The target was the single-stranded DNA-binding protein of a Chloroflexota bacterium.

Target sequence: MKRHNRVILDGLIQSVRTEVRRVGGEAVPAVHFQIATDAVEKGGVHPAVAYGRLAAEIVIFGEAAAEHNVPVEVTLDGWLRTVWREEAPASTVVAERVVFHLPSEVRAAAVARLSALLNGEGGSHATG

Starting nanobody, numbered sequentially along the chain: EVQLVESGGGLVQAGGSLRLSCVASGITLRSYSMAWYRQPPGNERDWVATIFLDKTAYADSVKGRFTVSRDNAKNTLYLQMNSLEPEDTATYYCWDNDNKIWGQGTLVTVSS

The two are predicted to dock like this:
Amino acid sequence: MKRHNRVILDGLIQSVRTEVRRVGGEAVPAVHFQIATDAVEKGGVHPAVAYGRLAAEIVIFGEAAAEHNVPVEVTLDGWLRTVWREEAPASTVVAERVVFHLPSEVRAAAVARLSALLNGEGGSHATG
Amino acid sequence: EVQLVESGGGLVQAGGSLRLSCVASGITLRSYSMAWYRQPPGNERDWVATIFLDKTAYADSVKGRFTVSRDNAKNTLYLQMNSLEPEDTATYYCWDNDNKIWGQGTLVTVSS
Repeated sequence: MKRHNRVILDGLIQSVRTEVRRVGGEAVPAVHFQIATDAVEKGGVHPAVAYGRLAAEIVIFGEAAAEHNVPVEVTLDGWLRTVWREEAPASTVVAERVVFHLPSEVRAAAVARLSALLNGEGGSHATG
Repeated sequence: EVQLVESGGGLVQAGGSLRLSCVASGITLRSYSMAWYRQPPGNERDWVATIFLDKTAYADSVKGRFTVSRDNAKNTLYLQMNSLEPEDTATYYCWDNDNKIWGQGTLVTVSS
């Protein structure tokens, strides 16, 4: 039996937070965010998470958008993951693909920033 | 073949410092995330520190004493270890999370 678990959302990414999660003895970087498809009082703000390259893209494109004062408008494709905790389940959208709808100058700035981080110019550093 | 090669391990007295390096031999394709793990004698490999883009995270046992950093132009990951304790004795491994590559390890021994 084929069963589908797919979510497609058009909205704004907000509240981006990076954490390192422990999964089976492995520490995995995760980027948590919200995608707002409608007002919060209408239940239109959805928790989401991304991993890997997509997680890095969300952070970098978000920073570039913030520098240019533009919203992070996206189309997100993913699936719904629910963790059953105590009496209340918590559902999170796991992002698999994101299309960023940003002005080309913002997109270029994001690409340049990513390239600089990966090539070491002004790049990664320790924080306490 | 691409390999990660750690160096800088050795014997140090408690309270001392060491700086570990991890250099990719060959060309490592872009990596957004790298980490340090350690394996104490007779124990499982345990997470120490991660760098993801320009963000860092640390295990509670090393927070405030260890600093992870990298120089992507030199394709090198660093771990600065200060205020070392005997419990820090372990083989330290470099991990490239995006390419799923382990280094060979470098032994750190902290004597009292």

All structures and effects on binding described here were inferred by computation, and none was observed experimentally.

The first variant, F52Y/K55E/Y58L, altered CDR2 and was a far poorer predicted binder than the starting nanobody, which served as the template until a variant bettered it. In the template, binder Phe52 lay against a largely nonpolar patch formed by target Thr18, Pro29, Val31, Ala55 and Ala56. Binder Lys55 formed a salt bridge with target Glu63, while Tyr58 had no lasting partner. The variant could not be placed reliably on the target. A hydroxyl in the nonpolar patch and a carboxylate facing Glu63 were both plausible liabilities, but their effects could not be separated.

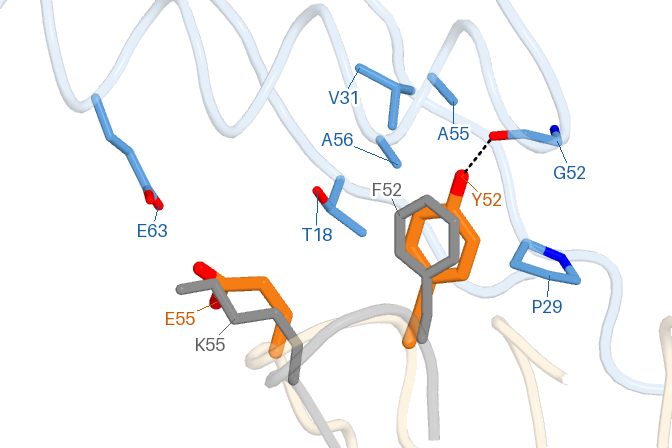
The F52Y and K55E swaps, with old side chains in gray, new ones in orange, and target residues, including Pro29, Val31 and Glu63, in blue. In every panel, a dashed line is a polar contact in that particular model; the discussion ignores those that don't recur across predictions.

With the single CDR1 swap Y32K, predicted affinity was much lower. Binder Tyr32 had rested against target Arg53, Ala56, Leu114 and Leu118, all in helices, whereas the lysine variant yielded no dependable binding geometry. A positive charge was probably ill suited to a site bordered by an arginine and aliphatic side chains.

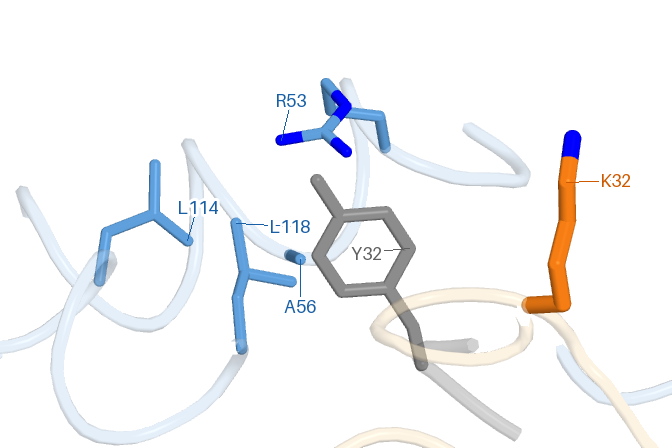
Y32K beside target Arg53, Ala56, Leu114 and Leu118.

Y32F/D54L/N97K, with a swap in each CDR, came out behind the template in the prediction. Binder Phe32 kept the tyrosine's partners, and Leu54 removed a negative charge near target Glu63 without establishing a contact of its own. Where Asn97 had only grazed the target, Lys97 formed a salt bridge with target Glu26 and lay against Val28 and Pro29. These changes looked harmless or helpful, and although binder Leu53 lost contact with target Ile60, the contacts did not clearly explain the result.

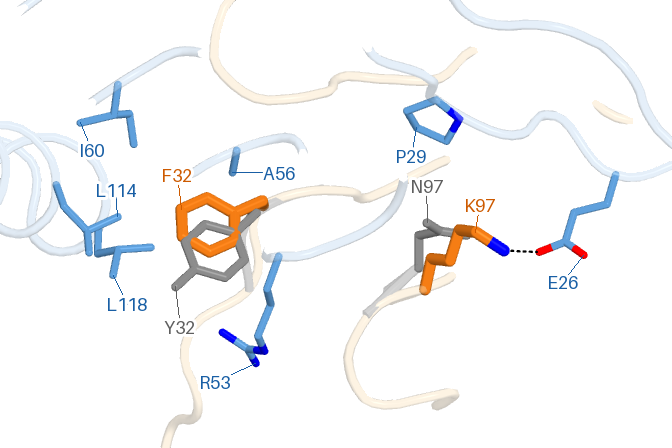
Y32F and N97K, shown with target residues including Glu26, Pro29, Arg53 and Ile60.

The variant Y32S/T50R/K100R was predicted to bind more weakly, and it adopted a different pose. In the template, binder Thr50 in CDR2 touched target Val20, and Lys100 in CDR3 paired with target Glu26. In the variant, Ser32 hydrogen-bonded to the backbone of target Ser15 and Val16, Arg50 lay against target Ala66 and Glu67, and Arg100 bonded to the backbone of target Asn69. The new contacts thus replaced the original ones instead of adding to them, and no single swap could be held responsible.

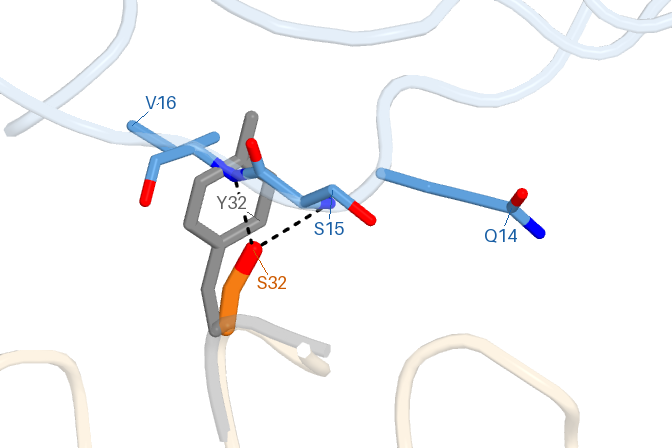
Y32S near target Gln14, Ser15 and Val16, with the old binder superimposed on the new pose.

Y32D/D54E/Y58R came out far behind in the prediction, and no trustworthy pose emerged. Aspartate at binder position 32 removed the ring that had covered part of the target's helical surface. Glu54 retained the negative charge that had sat near target Glu63, and Arg58 added a charge at a position without a stable contact. Any of these might have contributed.

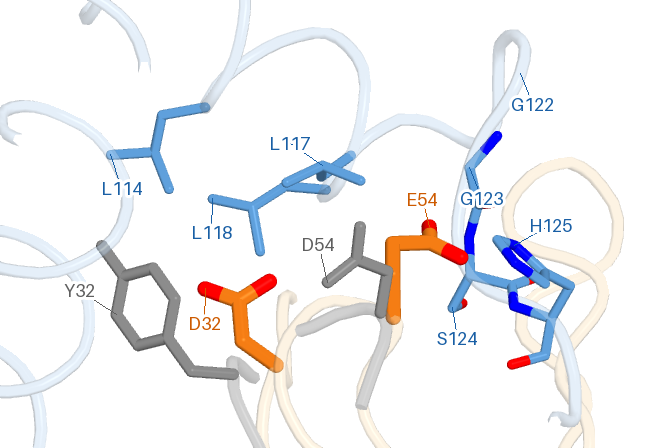
Y32D and D54E, with the variant overlaid on the template's pose, near target Leu114, Leu117, Leu118 and Gly122 to His125.

Swapping consecutive CDR2 residues in F52D/L53N/D54S gave a much poorer predicted binder. In the template, binder Leu53 lay on target Ala56, Val59 and Ile60, extending the hydrophobic contact made by Phe52. The variant offered only short polar side chains here and found no well-defined position on the target. Such groups are costly to remove from water against a nonpolar surface, which probably outweighed any relief from losing the charge of binder Asp54.

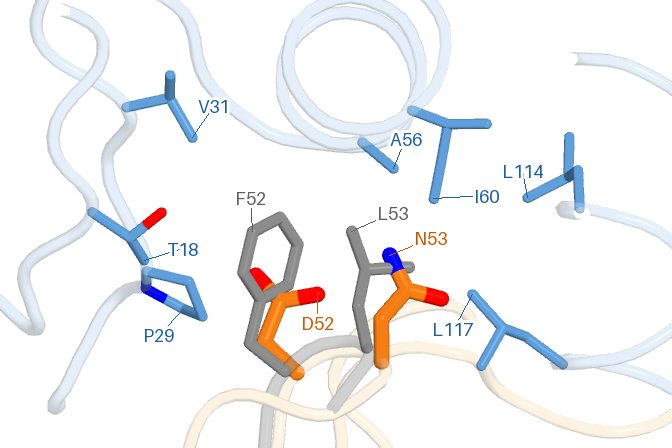
F52D and L53N, with the variant overlaid on the template's pose, among target residues including Pro29, Val31, Ala56 and Ile60.

For F52R/L53D/K100L, predicted affinity was likewise far lower. The swaps put charges in place of binder Phe52 and Leu53 and removed the lysine that had paired with target Glu26. No reliable complex was obtained. The result was consistent with a need for nonpolar side chains in this part of CDR2, although the lost salt bridge confounded that reading.

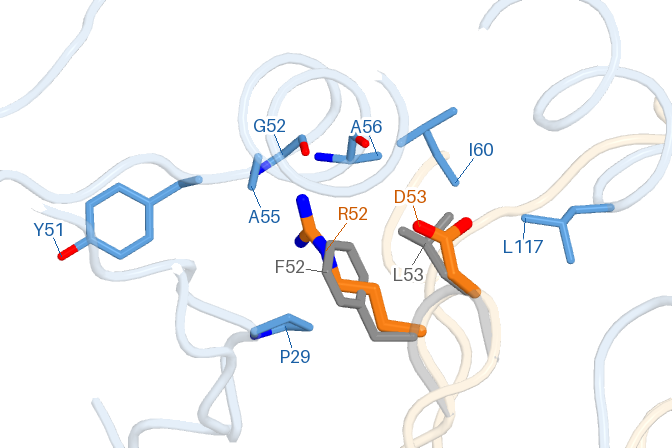
F52R and L53D, with the variant overlaid on the template's pose, near target Pro29, Tyr51, Ala56, Ile60 and Leu117.

The CDR3 swap D98E produced a better predicted binder. Binder Asp98 had made no persistent contact, whereas Glu98 formed a salt bridge with target Arg53. Since the charge was unchanged, the additional methylene group presumably gave the carboxylate the reach it needed. Elsewhere, binder Arg30 gained a hydrogen bond to target Asn119, and binder Tyr32 lost contact with target Leu118. This variant became the template.

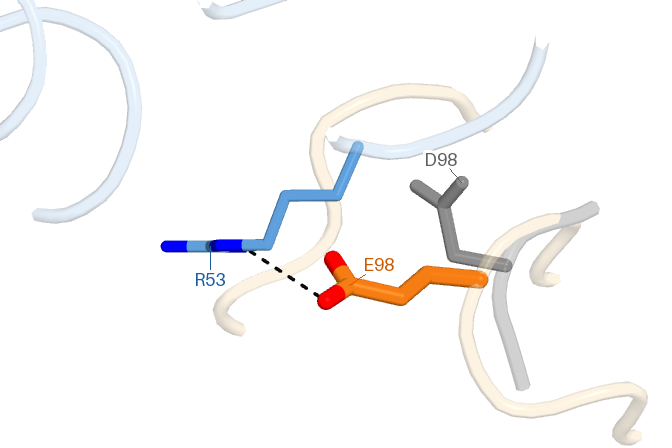
D98E and target Arg53.

On that background, R30S/T50I/A57F was predicted to bind more tightly. In CDR2, binder Thr50 and Ala57 had each touched only target Val20. Ile50 now extended to target Ala27 and Pro29 as well, and Phe57 to target Thr18, suggesting that larger nonpolar side chains covered these strands more fully. In CDR1, Ser30 gave up the arginine's hydrogen bond to target Asn119 and only brushed Leu118. Binder Asp54 also gained a salt bridge with target Arg113, while binder Trp47 and Lys55 lost their packing against target Arg22 and Thr18, respectively. The gain could not be assigned to any one swap, and all three were carried forward with D98E.

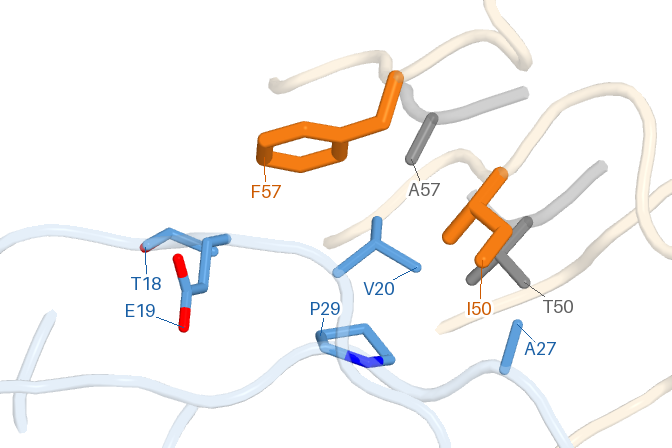
T50I and A57F against target Thr18, Glu19, Val20, Ala27 and Pro29.

Introduced alone into the new template, F52L made predicted affinity much lower. Binder Phe52 had spanned target Thr18, Pro29 and Val31 on the strands and Ala55 and Ala56 on a helix, but Leu52 retained only Pro29. The neighbouring binder Leu53 exchanged target Val59 for Leu114 and Leu118, and binder Asp54 came against target Leu117. Hydrophobicity alone therefore appeared insufficient, and the broad, flat ring was probably needed to fill the space between strands and helix.

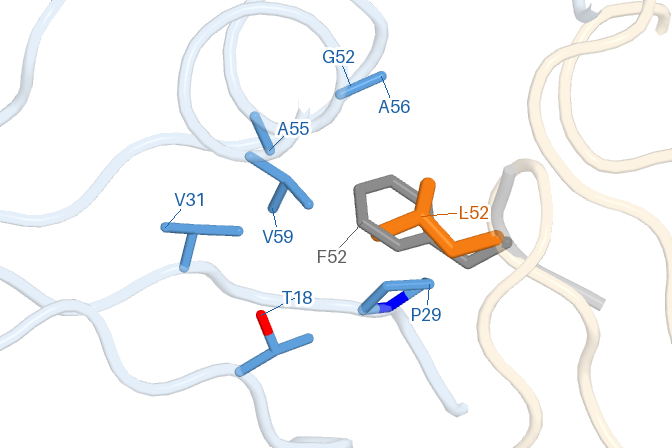
F52L among target Thr18, Pro29, Val31, Ala55, Ala56 and Val59.

At the adjacent position, L53Q was a far poorer predicted binder. In the template, binder Leu53 nestled among target Ala56, Val59, Ile60 and Leu117, but with glutamine the nanobody had no convincing placement. Glutamine is similar to leucine in bulk, so the likelier difficulty was its amide, to which these aliphatic side chains could offer no hydrogen bonds.

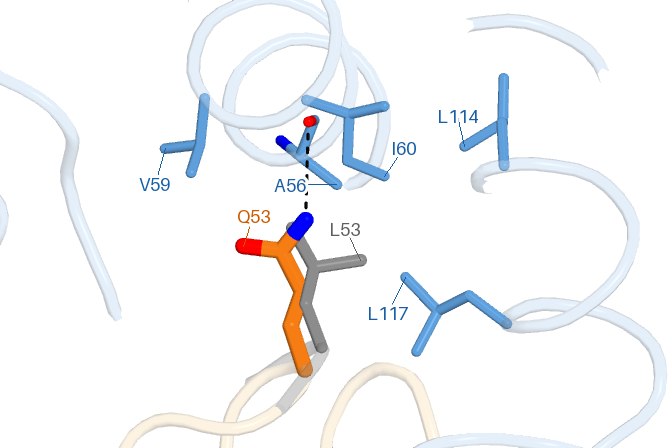
L53Q with target Ala56, Val59, Ile60, Leu114 and Leu117.

The L53V variant also came out far behind in the prediction. The pose shifted, and binder Val53 left the leucine's helical site, making only a glancing contact with target Pro29. Binder Trp47 lost target Val20, and binder Ile50 lost target Pro29. Valine is nonpolar but shorter and branched closer to the backbone. Taken with the glutamine result, this suggested that the site required both the reach and the nonpolar character of leucine.

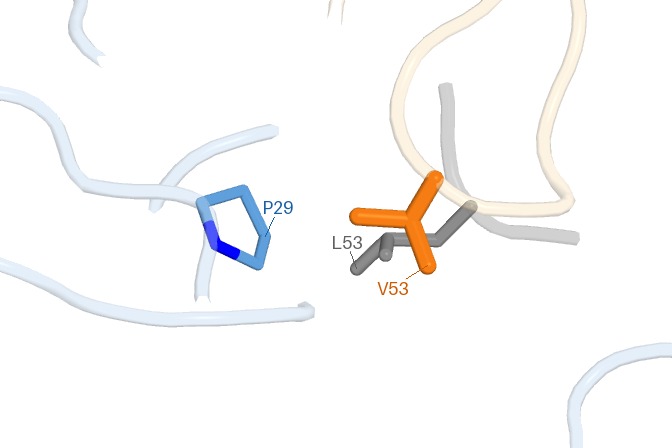
L53V and target Pro29, with the old binder superimposed on the new pose.

With N97Q in CDR3, predicted affinity was higher. Binder Asn97 had merely skimmed target Val28, whereas Gln97 hydrogen-bonded to target Glu26 and to the backbone of Ala27. Glu26 also gained a hydrogen bond from binder Trp95 and recovered its salt bridge with binder Lys100, although binder Ile50 lost contact with target Pro29. As at position 98, lengthening a side chain by one methylene seemed to bring the same functional group within range of a partner. N97Q was retained in the template.

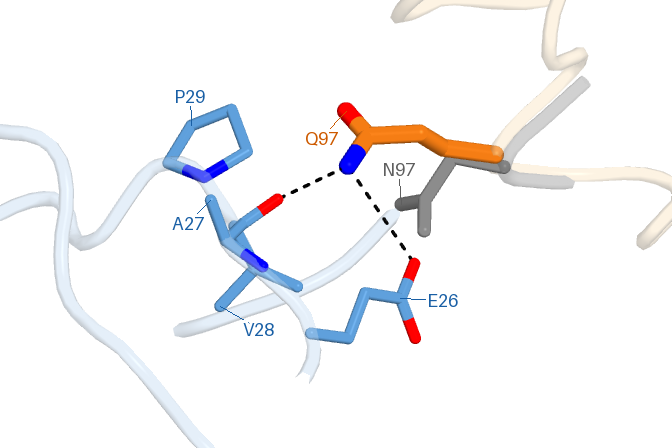
N97Q alongside target Glu26, Ala27, Val28 and Pro29.

F52L was then applied to the template containing Gln97, and the variant was again predicted to bind far more weakly. Binder Leu52 held target Pro29 and Ala56 but lacked the ring's contacts with Thr18, Val31 and Ala55, and binder Leu53 once more lost target Val59. New packing of binder Tyr32 against target Leu114 and Leu118, and of binder Ile50 against target Pro29, evidently did not compensate. The agreement between the two backgrounds strengthened the case for phenylalanine.

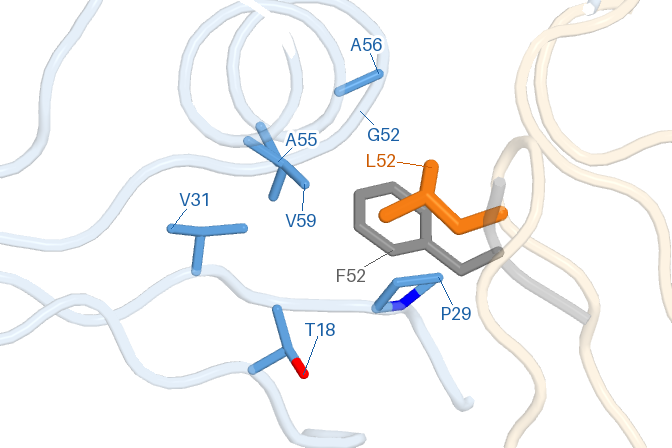
F52L in the Gln97 background, with target Thr18, Pro29, Val31, Ala55, Ala56 and Val59.

The CDR2 swap I50N gave a much poorer predicted binder. Binder Ile50 had covered target Val20 and Ala27, while Asn50 touched only Val20, and the hydrogen bond from binder Gln97 to the Ala27 backbone disappeared. An amide probably suited this nonpolar spot badly and may have unsettled the nearby CDR3 contact. Threonine had supported the pose in earlier templates, so some polarity seemed tolerable, perhaps because threonine shares the branched shape of isoleucine.

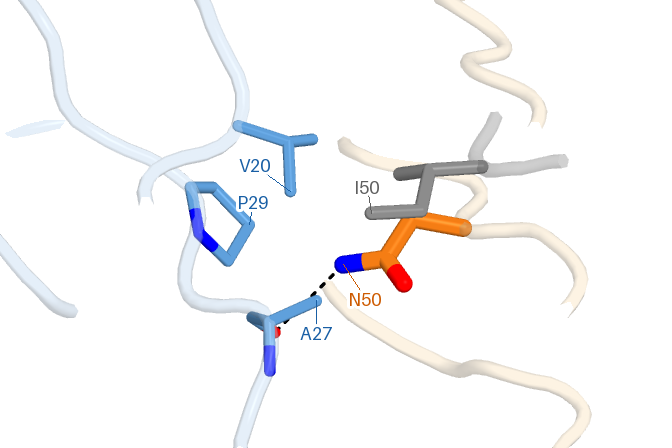
I50N facing target Val20, Ala27 and Pro29.

Y32Q left predicted affinity essentially unchanged. Binder Gln32 lay against target Gly52, Arg53 and Ala56, just as Tyr32 did in this template. Elsewhere, binder Ile50 regained target Pro29, and binder Asp54 was no longer close to target Glu63. An aromatic ring thus appeared dispensable in this background, where a neutral side chain of sufficient length could cover the same surface. The template kept its tyrosine.

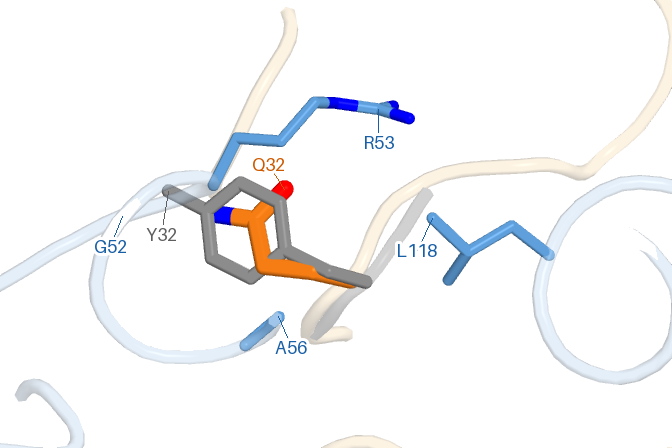
Y32Q next to target Gly52, Arg53, Ala56 and Leu118.

Y32D, this time on its own, came out behind in the prediction. Binder Asp32 still touched target Arg53 and Ala56 and even formed a salt bridge with the arginine, but it no longer reached Gly52. Binder Gln97 also lost its hydrogen bonds to target Glu26 and Ala27. The new ion pair apparently failed to repay these losses and the cost of partly burying a carboxylate, and the swap was not kept.

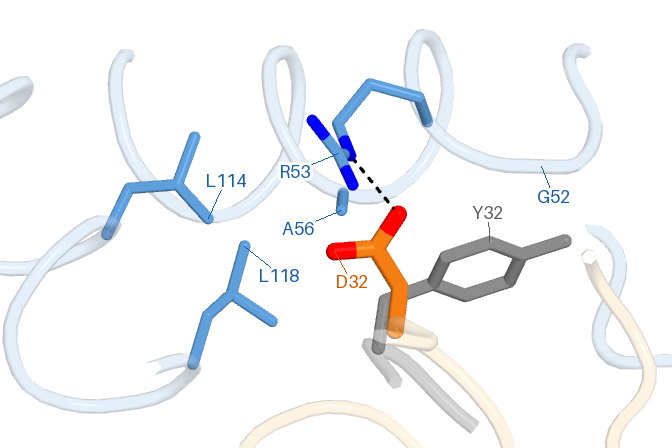
Y32D with target Gly52, Arg53, Ala56, Leu114 and Leu118.

The best design overall was R30S/T50I/A57F/N97Q/D98E. It was a far better predicted binder than the starting nanobody, and its interface was modelled with confidence.

Final sequence: EVQLVESGGGLVQAGGSLRLSCVASGITLSSYSMAWYRQPPGNERDWVAIIFLDKTFYADSVKGRFTVSRDNAKNTLYLQMNSLEPEDTATYYCWDQENKIWGQGTLVTVSS

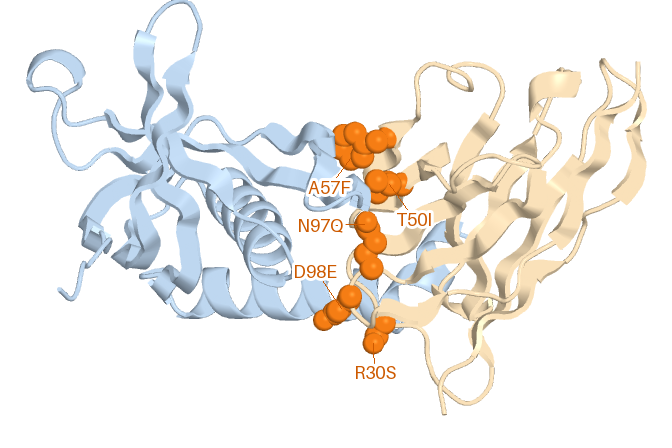
The whole final complex, with the target in pale blue, the binder in pale orange and the side chains that differ from the start as orange spheres.

Taken together, the predictions favored a binder with a hydrophobic centre in CDR2. Phe52 bridged the target's strands and helix, and Leu53 fitted against target Ala56, Val59, Ile60 and Leu117. Beside them, nonpolar Ile50 and Phe57 covered the surface around target Val20, although the contribution of Phe57 was never isolated. Around this centre, the predictions favored polar side chains long enough to reach their partners, namely Glu98 for target Arg53 and Gln97 for target Glu26 and the Ala27 backbone, supported by binder Trp95 and Lys100. Salt bridges from binder Asp46, Asp54 and Lys55 to target Arg22, Arg113 and Glu63, respectively, were also present but were not tested individually.

Binder position 32 accepted neutral tyrosine or glutamine but fared worse with either lysine or aspartate. The other changes to avoid, according to the predictions, were smaller, polar or charged residues at positions 52 and 53, asparagine at position 50, and new salt bridges gained at the expense of existing packing or hydrogen bonds.